The starting design is a 121-residue nanobody, modelled against a mostly helical surface of a DUF1878 domain-containing protein from Bacilli. All structures and binding effects here are computed estimates that experiments would have to confirm.

Target sequence: MLRLKSEELITLLYHLSIMRKPFKKGIKKKHSKAEVKDFVATYQSILDKLEEVDQEAELHEINLENDEIELLRSFLPWYIGELEAEINEEQQQGLDILKTINHMLLIPA

Starting nanobody: QVQLVESGGGLVQPGGSLRLSCAASGINFFILYMGWYRQAPGKQRELVARSSYSGRTKYADSVKGRFTISRDNDKSTVYLQMNSLKPEDTAVYYCNINYYRIGQARLFTSWGQGTQVTVSS

Predicted starting complex, target first:
């Protein structure tokens, strides 16, 4: 169970939304067609779950499957590294939030 | 800071079709949800259709099968194709967006000015 404040949910949803096509492009270089299909479906399932929550709630409980958790554990450290390579103070709050979410994913349920 | 330009409303006979469009403009924002609400006289504003950035859609039960929402992310534009129009579809239709301002960790909401759709014989 991933528990996100509204700001964490929106930040994660934003970054996953803009990275959907780059993610697919990147995994096609390393994986078979069958593996790519599975990763794309897992990625989309995460997006669907994030989009289904009650946006007026202050705390959101997201029930991720094990493969969804593992995808995020692989994606976020890489993506955080990419963002850190940019010099953009406007994005620092979002970067800190992604680091917080990444830390949550390392904690056993 | 985000401006919405709506078009496509008007008067049409029952069974007719209309296509609404709404273009968003501004800087440093990302539109997560775009959609349409409507409000008839004396009624509350209700969702008609909504599209996420990834293309996930939601429709009011009363319009399913007759209305189709689509979205052009490159143009920041949402469209509502309204077919088989009925008198009960008569309302002011409002474009609505929920957007993320880059660098701020929250959703913002903006509404269009509304466009009248009248279905009458």

Numbering is sequential along each chain, rather than by an antibody scheme, and every substitution is in the binder. In CDR1, F30 lies against target Y14, S17 and I18, L32 against L13, and Y33 against Q55. In CDR2, S52 hydrogen-bonds to target E51, while R56 forms salt bridges with D48 and E52. In CDR3, Y100 covers target I10 and Y14, and L107 also meets I10. Each candidate is built from and compared with the best design so far, the incumbent.

The first candidate is I102F, at a CDR3 isoleucine that grazes target Y14 and Q91. Probably, this leaves the binder binding less tightly. The variant cannot be placed reliably on the target, so crowding by the larger ring is only a guess.

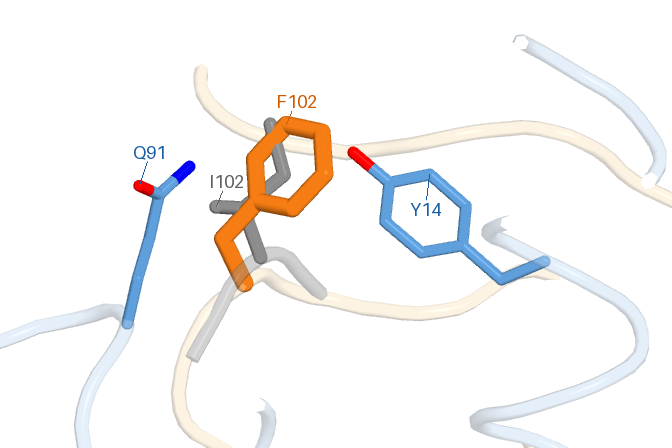
I102F laid onto the earlier design's pose near target Y14 and Q91, with the old side chain gray, the new one orange and target residues blue. Each close-up shows one of several predicted models, with close polar atoms joined by dashes; some don't hold up in repeat predictions, and the text doesn't count them.

Y33F removes the hydroxyl from the CDR1 ring resting on target Q55. The predicted verdict is a greatly improved binder, which becomes the incumbent. F33 now reaches target L13 and E51 too, and binder S54 gains a hydrogen bond to target Q44, although R56 loses its salt bridge to D48. Without a hydroxyl to accommodate, the ring may settle more easily against the greasy L13.

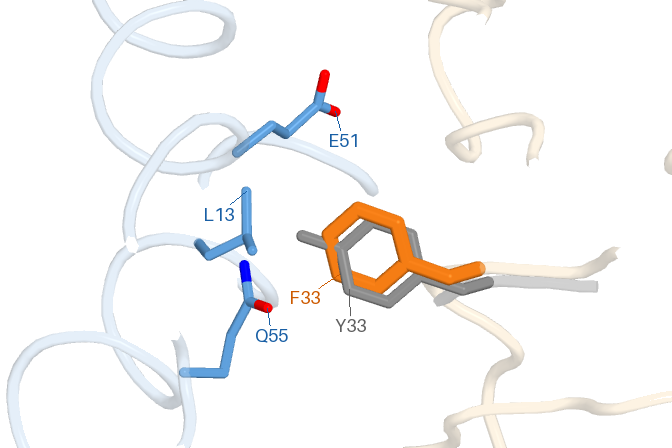
Y33F with target L13, E51 and Q55.

Y100F makes the same change in CDR3, where the tyrosine covers target I10 and Y14. This is likely a far poorer binder than the incumbent. The ring keeps both partners, while binder F33 loses target L13. The hydroxyl seems to matter here, though these contacts do not show why.

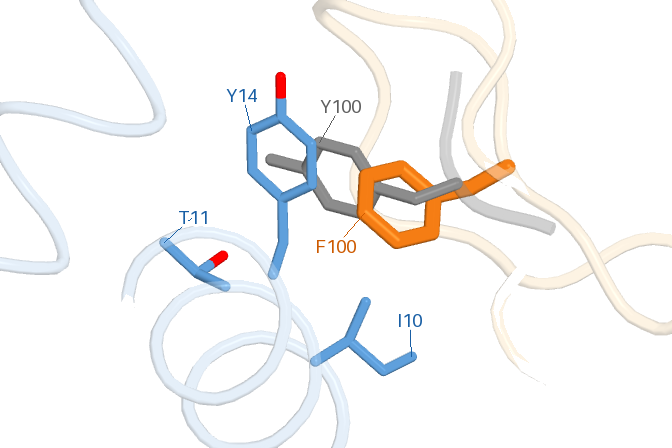
Y100F with target I10, T11 and Y14.

Y100D puts a short acid over the same I10 and Y14 patch. It probably leaves the binder holding on much less tightly. D100 touches only I10, and the F33 contact with target L13 and the S54 bond to target Q44 both disappear. A carboxylate is presumably a poor cover for this largely nonpolar surface.

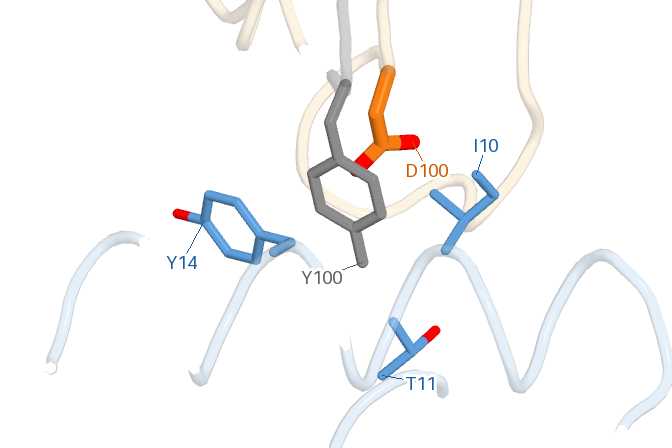
Y100D with target I10, T11 and Y14.

N98K+G103S alters two CDR3 positions: N98 has no consistent partner, and G103 brushes target E90 and Q93. The computed verdict is an improved binder, and both substitutions carry forward. S103 rests against target E90, K98 just reaches the oppositely charged E56, and Y100 now hydrogen-bonds to target T11. That bond suggests a role for the tyrosine's hydroxyl, but neither substitution can be credited alone.

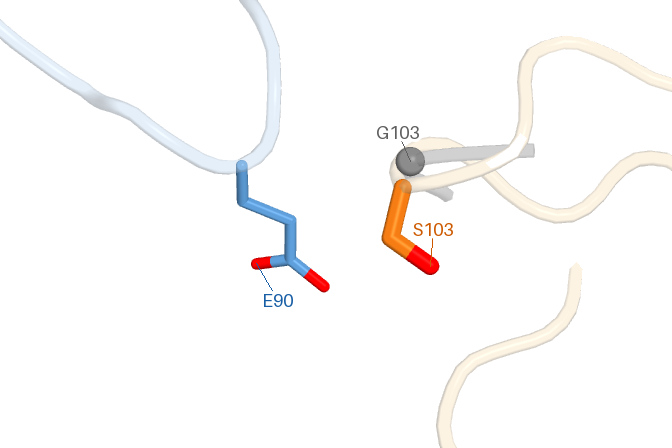
G103S with target E90.

R106K exchanges positive side chains at a CDR3 position that only skims target I10. The result is likely on par with the incumbent, which stays. Lysine makes the same glancing contact, so the arginine probably offers nothing special.

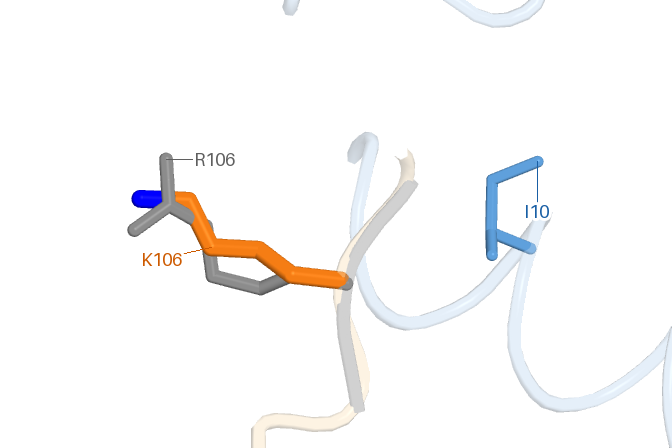
R106K with target I10.

F30L+Y100M replaces two rings, F30 on target Y14, S17 and I18, and Y100 on I10, T11 and Y14. Binding probably becomes much weaker. L30 gives up S17, M100 loses T11 and its hydrogen bond, and binder L32, F33 and S52 also shed contacts. Hydrophobicity alone appears insufficient, though the blame cannot be divided.

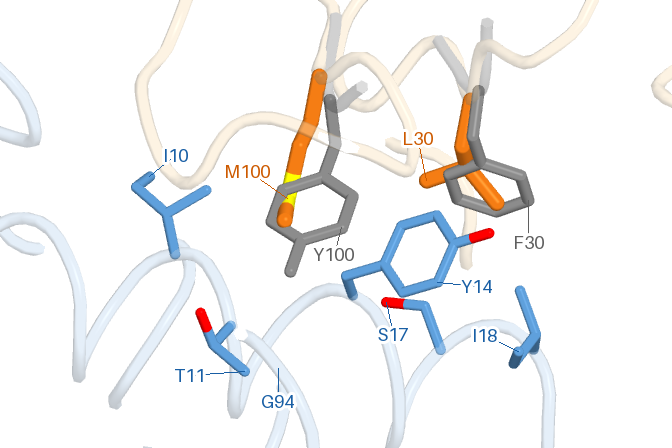
F30L+Y100M with target I10, T11, Y14, S17 and I18.

L32S+T109I changes the CDR1 leucine now lying on target I10 and L13, plus a CDR3 threonine at the edge of target E56. The prediction is a severely impaired binder. Neither new residue keeps a stable contact, and binder F30 loses target I18. Uncovering the hydrophobic patch is a plausible cause, but T109I may contribute.

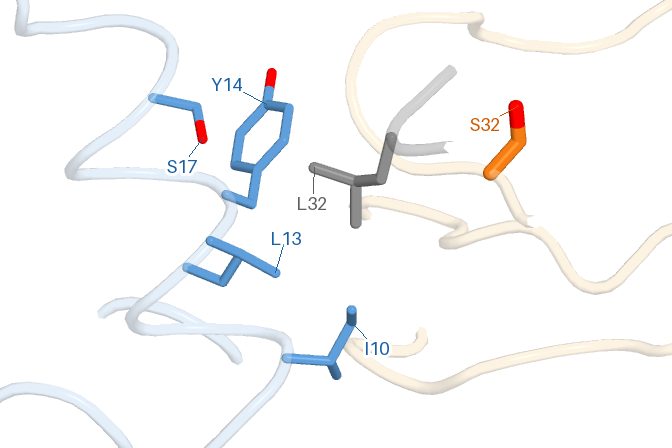
L32S with target I10, L13, Y14 and S17.

F33L swaps out the ring spanning target L13, E51 and Q55. It is likely far poorer than the incumbent. Leucine merely grazes Q55, and the S54 bond to target Q44 is lost. Taken with the tyrosine result, this suggests the site needs both a ring's reach and a nonpolar tip.

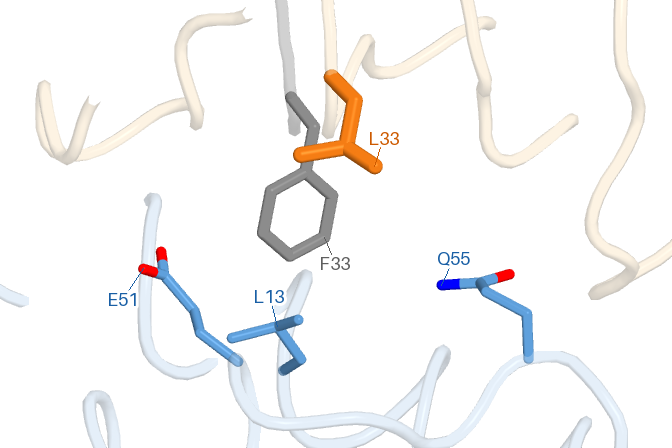
F33L with target L13, E51 and Q55.

Y100W+R106L changes the tyrosine on target I10, T11 and Y14, along with the arginine skimming I10. The pair probably weakens binding a great deal. No trustworthy bound arrangement emerges, so contacts cannot explain it. Tryptophan may fit badly and miss the T11 bond, but the loss of R106's charge is not tested separately.

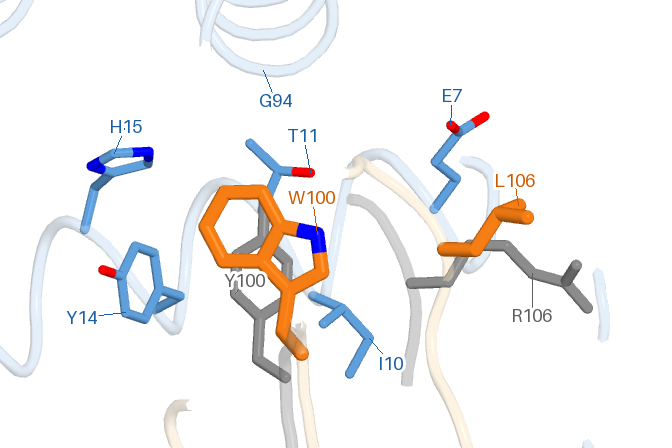
Y100W+R106L with target E7, I10, T11, Y14, H15 and G94.

F30L+S52D alters the ring on target Y14, S17 and I18 and the CDR2 serine bonded to target E51. The modelled verdict is a heavily impaired binder. L30 retains only Y14, while D52 trades the hydrogen bond for a negative charge beside E51. Reduced coverage and repulsion could each be responsible.

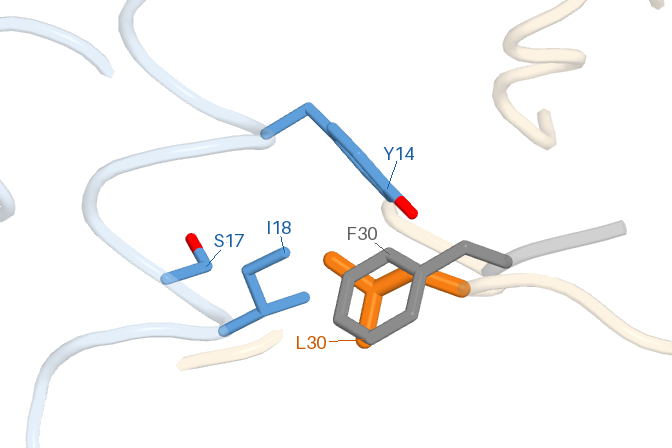
F30L with target Y14, S17 and I18.

R56P+Q104E replaces the CDR2 arginine that lies along target D48 and pairs with E52, and a CDR3 glutamine brushing target Q93. This is likely a poorer binder than the incumbent. Proline makes only faint contact with target Q44, D48 and E51, while E104 still brushes Q93. Losing the salt bridge and adding negative charge may both hurt against this acidic target.

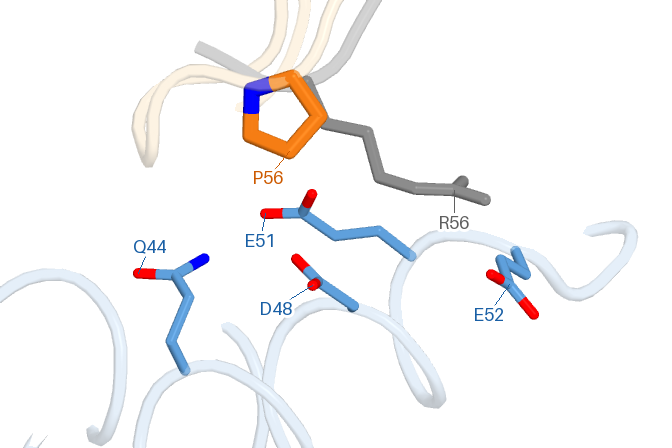
R56P with target Q44, D48, E51 and E52.

L32Q+L107V changes two leucines, L32 on target I10 and L13, and L107 on I10. The binder probably grips much less tightly. Q32 loses L13, V107 keeps I10 and adds E7, and binder F33 comes away from target L13 and E51. A polar residue at 32 again looks disruptive, although again it has not been tried alone.

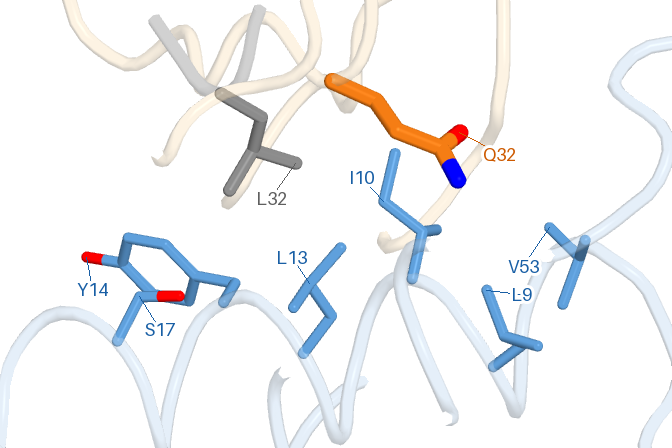
L32Q with target L9, I10, L13, Y14, S17 and V53.

I31P+R101E changes a CDR1 and a CDR3 residue, neither in regular contact with the target. The predicted verdict is an improved binder, and this becomes the incumbent. The new residues make no lasting contact either, but binder N28 gains a hydrogen bond to target E90 and R56 recovers its salt bridge to D48, while I102 loses Q91. The effect looks indirect, perhaps through loop shape, and cannot be assigned to either substitution.

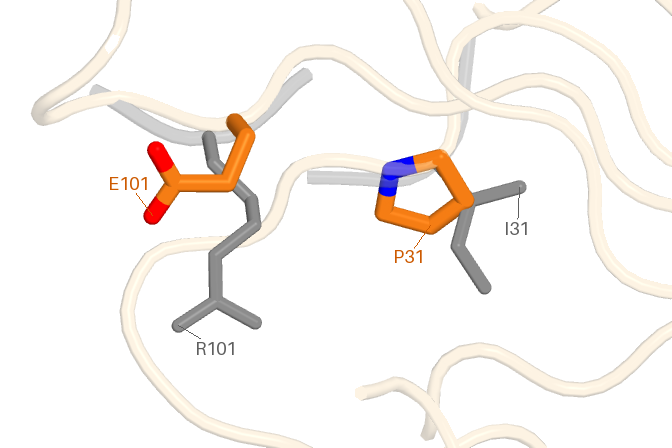
I31P+R101E, with no target residue close enough to be drawn.

Y53Q+Y100R replaces the CDR2 tyrosine against target S17 and the CDR3 tyrosine on I10, T11 and Y14. It is likely a far poorer binder than the incumbent. Q53 keeps S17, but R100 loses T11, and the hydrogen bonds from binder N28 to target E90 and T109 to target E56 vanish. Given the earlier results, position 100 is the stronger suspect.

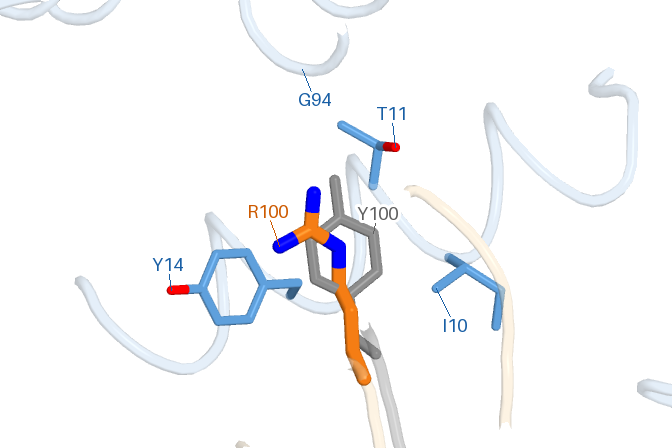
Y100R with target I10, T11, Y14 and G94.

S52R puts a long, positive side chain in place of the serine bonded to target E51. Probably, it leaves the binder binding less tightly. R52 does form a salt bridge with target E52, but the serine's hydrogen bond goes, as do those from S54 to target Q44 and T109 to target E56. The extra bulk may cost more than the charge pairing returns.

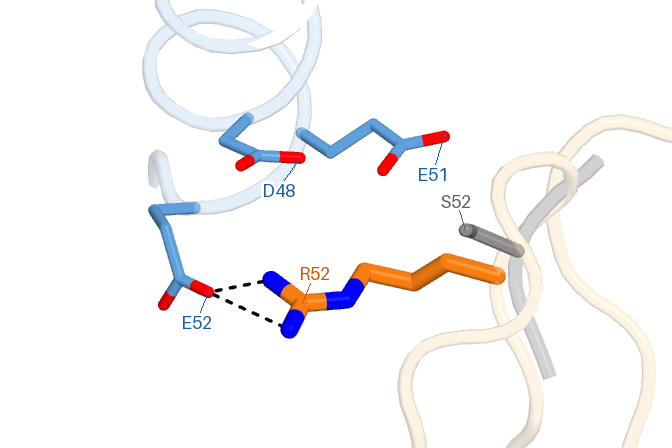
S52R with target D48, E51 and E52.

The best design overall carries I31P+Y33F+N98K+R101E+G103S. It is predicted to bind far better than the start, with a confidently modelled interface.

Final nanobody: QVQLVESGGGLVQPGGSLRLSCAASGINFFPLFMGWYRQAPGKQRELVARSSYSGRTKYADSVKGRFTISRDNDKSTVYLQMNSLKPEDTAVYYCNIKYYEISQARLFTSWGQGTQVTVSS

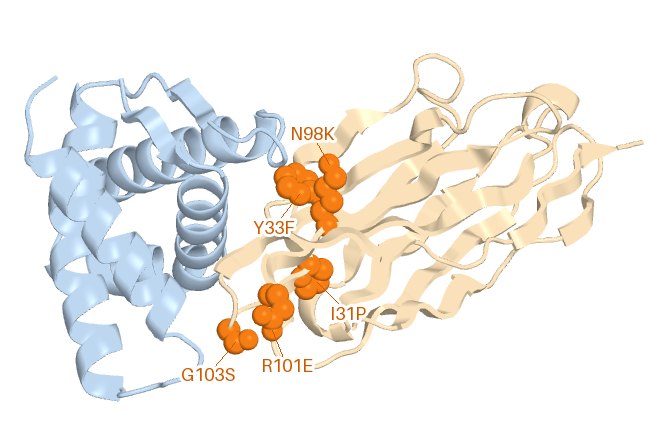
The final complex, with the target pale blue, the binder pale orange and side chains that differ from the start as orange spheres.

For this target, the predictions favor close hydrophobic coverage of I10, L13, Y14 and I18. The clearest preferences are phenylalanine at binder position 33, over tyrosine or leucine, and tyrosine at 100, which combines a ring with a hydrogen bond to target T11. F30, L32 and L107 complete the cover, though the evidence for them comes from paired substitutions.

Around that core, the models favor a small hydrogen-bonding serine at 52 for target E51, supported by S54 bonding to Q44 and E51. They also favor positive partners for the acids, with R56 pairing with target D48 and E52, and K98 with target E56. Position 106 tolerates lysine or arginine. The changes they argue against are replacing Y100, shrinking the rings at 30 or 33, making 32 polar, putting an acid or a long side chain at 52, removing R56, and placing phenylalanine at 102.